# Editing a nanobody against a DUF2922 protein

The target is a DUF2922 domain-containing protein from Syntrophomonadaceae.

Target sequence: MAIERTIEMGFNTSLNKNHTIRIAGAKAAATAQEISAVMDTLVTKDVFVGNNGTLNSKKSARLVTRQTDDFDIA

Starting nanobody, numbered sequentially: QVQLVESGGGLVQAGDSLRLSCAASGRTYDYPIIGWFRQAPGKERERVASIFWIFGGADYADSVKGRFTISRDNAKRTLYLQMNTLKPEDTAVYYCAAFSDADHNYWGQGTQVTVSS

The two are predicted to dock like this:
């Protein structure tokens, strides 16, 4: 059994576009409060610059969990 | 109080691999956001890869996904950037940086990576 977690943090940008930061390999217990606080820091510190401009405000967040159970068919 | 010291830069050829190291002292290793940035001549500094300490995961710029890997060695309090399949456009000064909502941003002095064709 394998469990993979990705946190997806969506932002509105200074160029009126969307930018999503995807954090692969996240631990199991991320809370909405923790995610929101990190997103606030990213907006405030103005250091995560992409092709879509700087991060202007928080838009959305989700935790995507993928569970893989392999069957032994040999 | 706090320091970030990069090493491992150099001159390599396209297709080569290189591993950068960032030794963190004091509280910078424990900052919620720590990562690698780069600045090529005449361009703005750009994000390369980050570790979000409280989540335990990493994020990458689109231009380096699949080629670069960020990692940590907690015992050595060191951040690494493994750079594979290097391209001439990866030529830049690479900086290690740490960010927190309560403190100043901390930056290392930078290490030069030059990729020749």
């Amino acid at each position: 059994m394998a469990i993979e977690r990705t946190i997806e943090m969506g932002f509105n940008t200074s160029l009126n576009k969307n930018h999503t930061i995807r954090i692969a390999g996240a631990k199991a217990a991320a809370t909405a409060q923790e995610i929101s606080a990190v997103m606030d820091t990213l907006v405030t510190k103005d250091v995560f610059v992409g092709n879509n401009g700087t991060l202007n405000s928080k838009k959305s967040a989700r935790l995507v969990t993928r569970q893989t159970d392999d069957f032994d068919i040999a | 109080q706090v320091q970030l010291v990069e090493s491992g830069g150099g001159l390599v050829q396209a297709g080569d691999s290189l591993r950068l190291s960032c030794a963190a002292s004091g509280r910078t290793y424990d900052y919620p956001i720590i990562g690698w940035f780069r600045q090529a001549p005449g361009k703005e500094r750009e994000r390369v890869a980050s570790i979000f300490w409280i989540f335990g995961g990493a994020d990458y710029a689109d231009s380096v996904k699949g080629r670069f890997t960020i990692s940590r060695d907690n015992a050595k309090r060191t951040l690494y950037l493994q750079m594979n399949t290097l391209k001439p456009e990866d030529t830049a000064v690479y900086y290690c940086a740490a960010f927190s909502d309560a403190d100043h941003n901390y930056w290392g002095q930078g290490t030069q990576v030059t990729v020749s064709s």

All structures and binding effects described here are computed predictions, not measurements.

## 1. F52->Y and D103->Y

Q: Do the binder edits F52->Y in CDR2 and D103->Y in CDR3 weaken binding?

A: No, predicted binding is about equivalent. Y52 keeps target M9, I23 and V38 but loses I21 and L42. Backbone hydrogen bonds to target K45 disappear at binder positions 100 and 103, while A102 gains one, perhaps compensating. The starting design remains the running best.

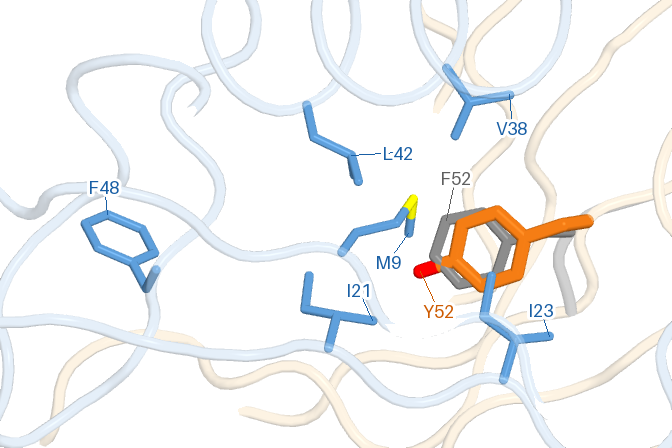
F52->Y near target M9, I23 and V38, with the old side chain gray, the new one orange and target residues blue. Each close-up shows one of several predicted models, with close polar atoms joined by dashes; only those that persist from model to model count as bonds in the text.

## 2. F52->Y and F55->L

Q: What do F52->Y and F55->L, both in CDR2, do to affinity?

A: They raise predicted affinity greatly, making this mutant the running best. L55 keeps target I7, E34, I35, V38 and the backbone bond with K27, but leaves I23 and A30. Y52 rests on target I23 and V38. Smaller leucine may fit better against the helix, though it is not tested alone.

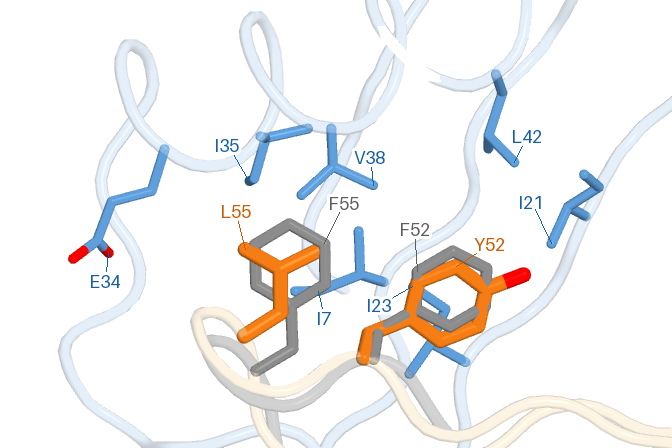
F55->L and F52->Y near target I7, I23, I35 and V38.

## 3. P32->I and A102->P

Q: Quick check on P32->I in CDR1 and A102->P in CDR3: gain, loss, or wash?

A: A predicted loss. I32 reaches target V38 and T41, while P102 meets target T44 and hydrogen-bonds to K45. However, binder S100 and D103 lose their backbone bonds to that lysine, which may outweigh the additions.

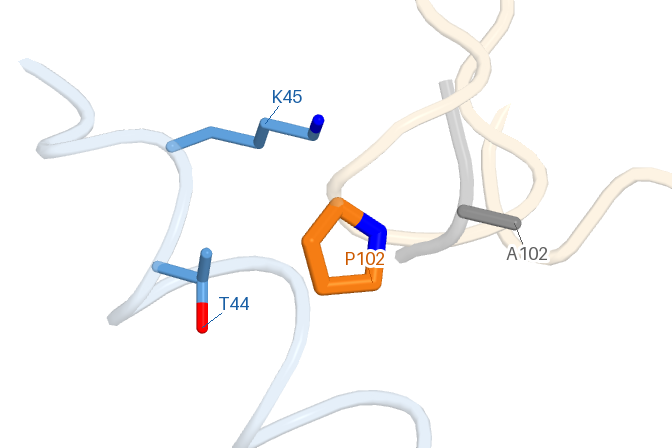
A102->P beside target T44 and K45.

## 4. I33->W and L55->M

Q: In what direction, if any, do I33->W and L55->M move binding?

A: Sharply downward, in the prediction. In the running best, CDR1's I33 sits against target T41 and L42, and L55 lies along the same helix. Tryptophan may be too bulky, but the mutant has no reliable placement to confirm this.

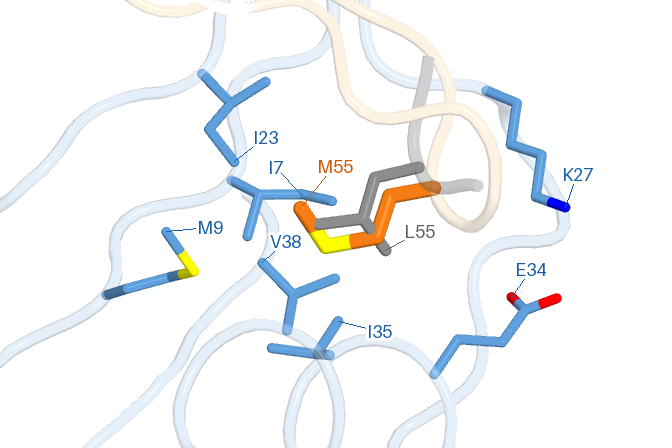
L55->M near target I7, E34, I35 and V38.

## 5. G56->P and G57->S

Q: Do G56->P and G57->S in CDR2 make a weaker binder?

A: Yes, a far weaker one is predicted, with no trustworthy bound structure. The glycines run beside a target loop, where binder G57 shares a backbone hydrogen bond with target G25. Glycine allows backbone angles that other residues resist, and this stretch may need them.

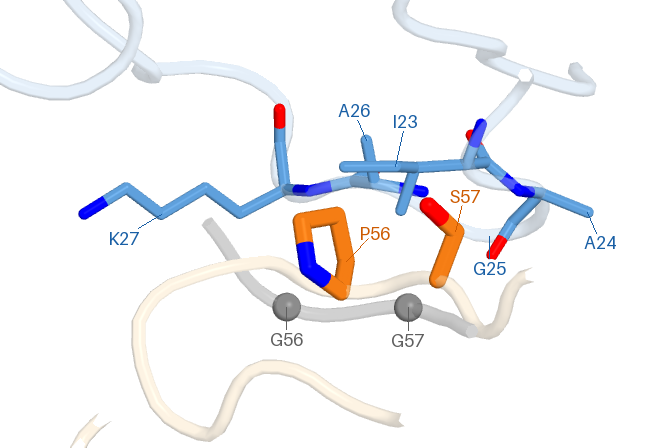
G56->P and G57->S, overlaid on the earlier pose, beside target G25, A26 and K27.

## 6. I33->T, Y52->T and D59->N

Q: How do I33->T, Y52->T and D59->N affect affinity?

A: They greatly reduce predicted affinity. Beforehand, I33 touches target T41 and L42, Y52 covers target I23 and V38, and D59 meets target I21 and I23. Small, polar threonines may cover this greasy surface poorly, though the new contacts are uncertain.

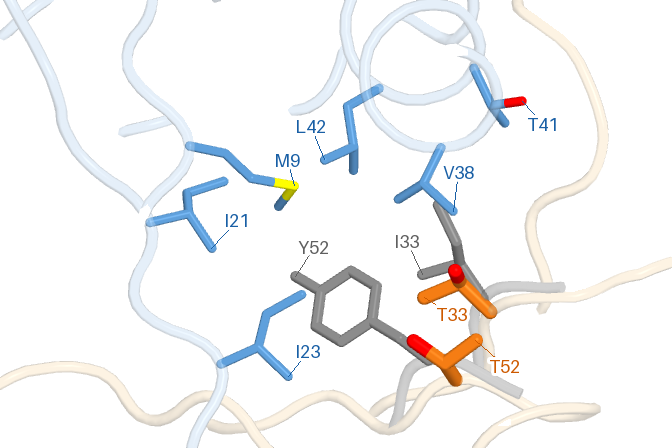
Y52->T and I33->T, overlaid on the earlier pose, near target I23, V38, T41 and L42.

## 7. Y52->L and I54->W

Q: Y52->L with I54->W: gain, loss, or wash?

A: A large predicted loss. The edits remove the ring lying on target I23 and V38 and enlarge I54, which contacts target E34 and bonds through its backbone to K27. Either could spoil CDR2's fit, but the mutant cannot be placed with confidence.

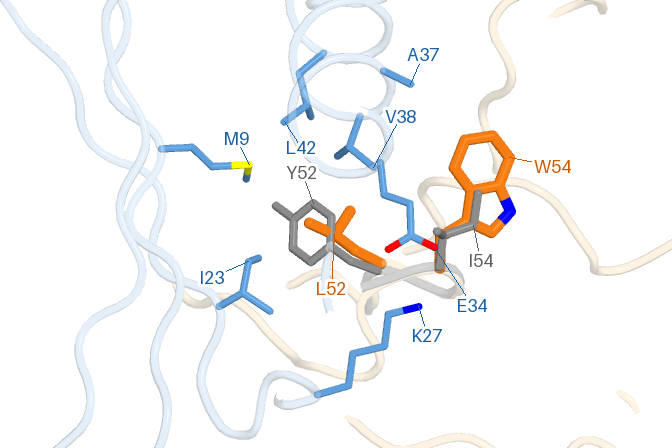
Y52->L and I54->W near target I23, K27, E34 and V38.

## 8. G57->S, S100->A and D103->P

Q: Which way do G57->S, S100->A and D103->P move binding?

A: Far downward in the model, leaving the binding geometry unresolved. All three original residues make backbone hydrogen bonds: G57 to target G25, the others to target K45. Losing glycine's freedom or adding proline's rigidity could distort these loops.

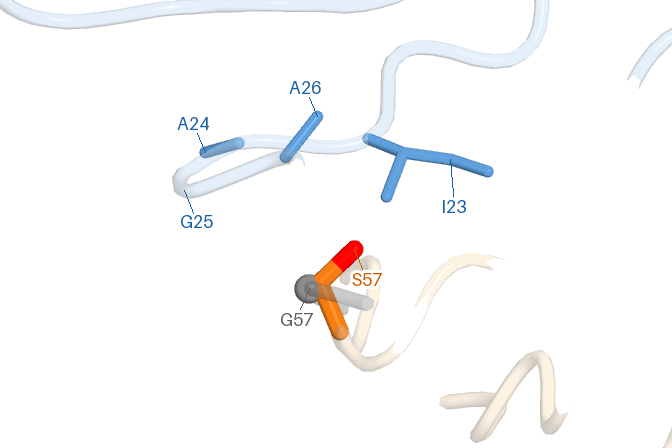
G57->S beside target A24, G25 and A26.

## 9. P32->I, W53->P and H104->T

Q: Is the binder weaker with P32->I, W53->P and H104->T?

A: No, it is predicted to be stronger and becomes the running best. I32 adds packing against target V38 and T41, while position 53 still has no lasting contact. T104 grazes target K45, which gains a hydrogen bond with binder N105 and loses one with D103. Since I32 makes the same contacts in the unsuccessful third mutant, its companion edits appear to matter.

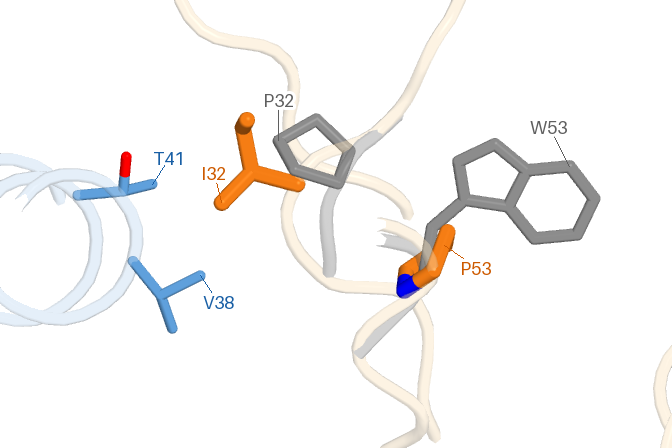
P32->I and W53->P with target V38 and T41.

## 10. G57->L, A58->L and D59->Y

Q: What happens to affinity with G57->L, A58->L and D59->Y?

A: Predicted affinity falls steeply, and no dependable complex emerges. The original CDR2 stretch pairs its backbone with target G25 and A24 and leans on I21 and I23. Three larger side chains may prevent that close approach.

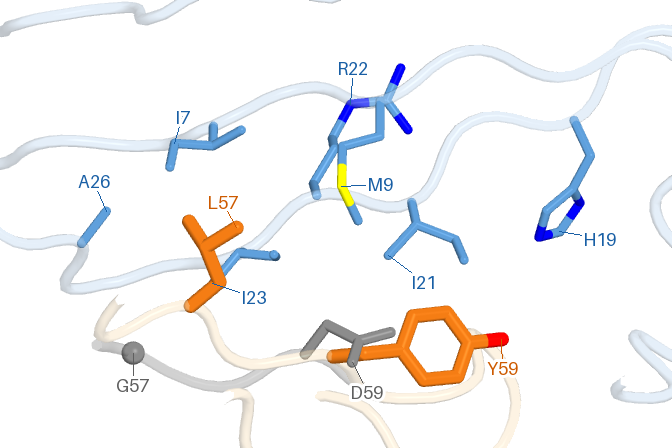
G57->L and D59->Y, overlaid on the earlier pose, near target I21, I23 and A26.

## 11. I32->M and L55->Y

Q: Are I32->M and L55->Y a gain, a loss, or a wash?

A: A heavy predicted loss, with the new contacts uncertain. Flexible methionine replaces a branched residue lying on target V38 and T41. Tyrosine may crowd leucine's site among target I7, I35 and V38, or bury a hydroxyl without a partner.

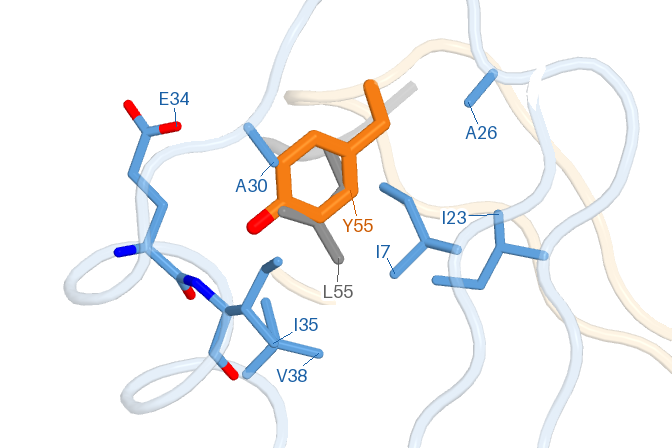
L55->Y near target I7, E34, I35 and V38.

## 12. Y52->I, G57->S and A58->F

Q: Where do Y52->I, G57->S and A58->F take binding?

A: Far downward, by prediction. The edits remove the ring on target I23 and V38 and alter both residues that pair with target G25 and A24. Glycine loss is again a suspect, but there is no credible pose to inspect.

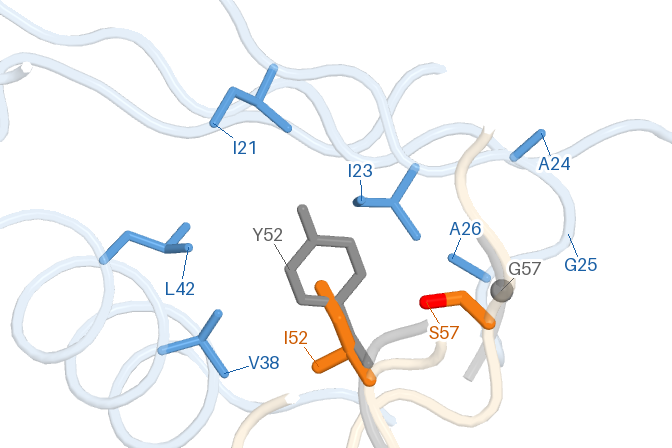
Y52->I and G57->S near target I23, G25 and V38.

## 13. A58->T and N105->E

Q: Do A58->T in CDR2 and N105->E in CDR3 weaken the binder?

A: No, predicted binding strengthens, and this mutant becomes the running best. T58 preserves the backbone bond with target A24. Negatively charged E105 turns a hydrogen bond with target K45 into a salt bridge, a plausible contributor that is not tested separately. Binder A102 also gains target T44, while I32 loses target T41.

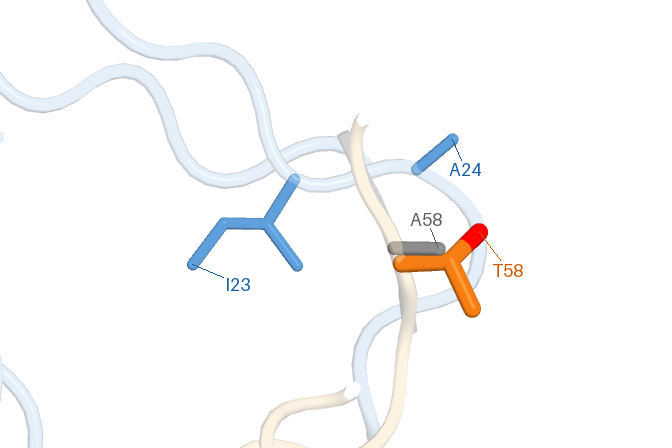
A58->T beside target I23 and A24.

## 14. Y52->S and T58->S

Q: What do Y52->S and T58->S do to affinity?

A: They reduce predicted affinity. S58 retains the backbone bond with target A24, but S52 only brushes target I23 and V38. Losing the ring's coverage probably costs more than binder D59 recovers by reaching target I23.

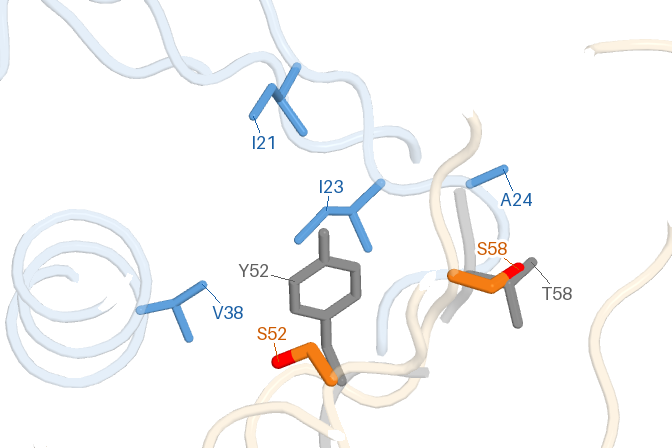
T58->S and Y52->S near target I23, A24 and V38.

## 15. Y52->F, G57->L and E105->R

Q: Quick check on Y52->F, G57->L and E105->R: gain, loss, or wash?

A: A large predicted loss, without a reliable bound arrangement. Phenylalanine already fits against target I23 and V38 in the starting design, so suspicion falls elsewhere. L57 may strain CDR2, and R105 puts a positive charge where glutamate pairs with target K45.

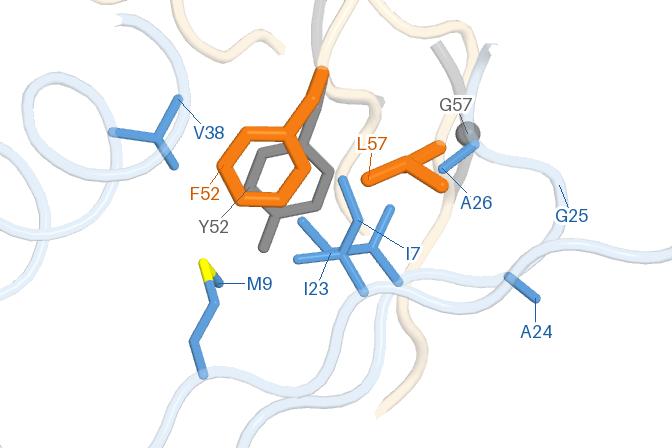
G57->L and Y52->F, overlaid on the earlier pose, near target I23, G25 and V38.

## 16. T58->R and F99->E

Q: In what direction do T58->R and CDR3's F99->E move binding?

A: Downward, in the prediction. R58 keeps the backbone bond with target A24. E99 forms a salt bridge with target K45 but gives up phenylalanine's contact with T41. With binder E105 already paired to that lysine, another acid may add too little.

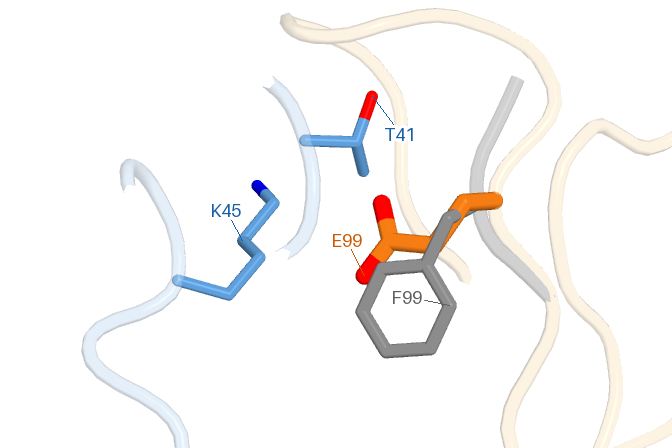
F99->E beside target T41 and K45.

## 17. G56->P and D101->E

Q: Do G56->P and D101->E make a weaker binder?

A: Yes, predicted binding is far weaker. G56 skims target I23 and G25 through K27, whereas P56 presses on K27. E101 loses aspartate's light contact with target T41 and K45. Binder framework residues E46 and R47 now reach target F48, and A102 leaves target T44, suggesting a shifted fit.

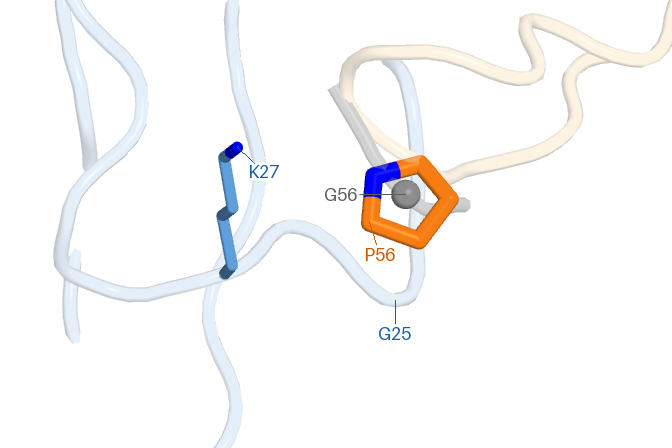
G56->P beside target G25 and K27.

## The final design and what this target wants

Mutant 13 is the overall best, carrying P32->I, F52->Y, W53->P, F55->L, A58->T, H104->T and N105->E. It is predicted to bind far better than the start, with moderate confidence in its interface.

Final sequence: QVQLVESGGGLVQAGDSLRLSCAASGRTYDYIIIGWFRQAPGKERERVASIYPILGGTDYADSVKGRFTISRDNAKRTLYLQMNTLKPEDTAVYYCAAFSDADTEYWGQGTQVTVSS

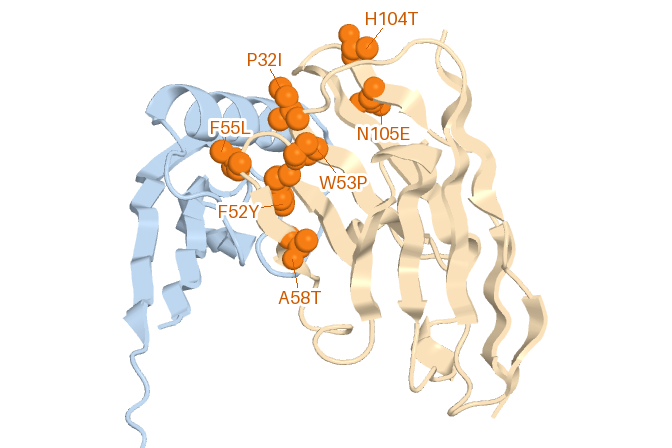
The final complex, with the target pale blue, the binder pale orange and side chains changed from the start as orange spheres.

Because every mutant combines edits, preferences at single positions are inferences. The predictions favor covering the target's helix from E34 to L42, plus nearby I7 and I23, with medium-sized hydrophobic residues (binder I32, I33, I54 and L55) and an aromatic ring at 52.

They also favor preserving CDR2's backbone bonds to target A24 and K27, with glycines at binder 56 and 57 and a modest side chain such as threonine at 58. Around target K45, they favor packing from binder F99, a backbone bond from A102 and an acid at 105.

On the binder, the predictions argue against replacing either glycine, placing tryptophan at 33 or 54 or tyrosine at 55, shrinking 52, trading F99 for an acid, or making 105 positive.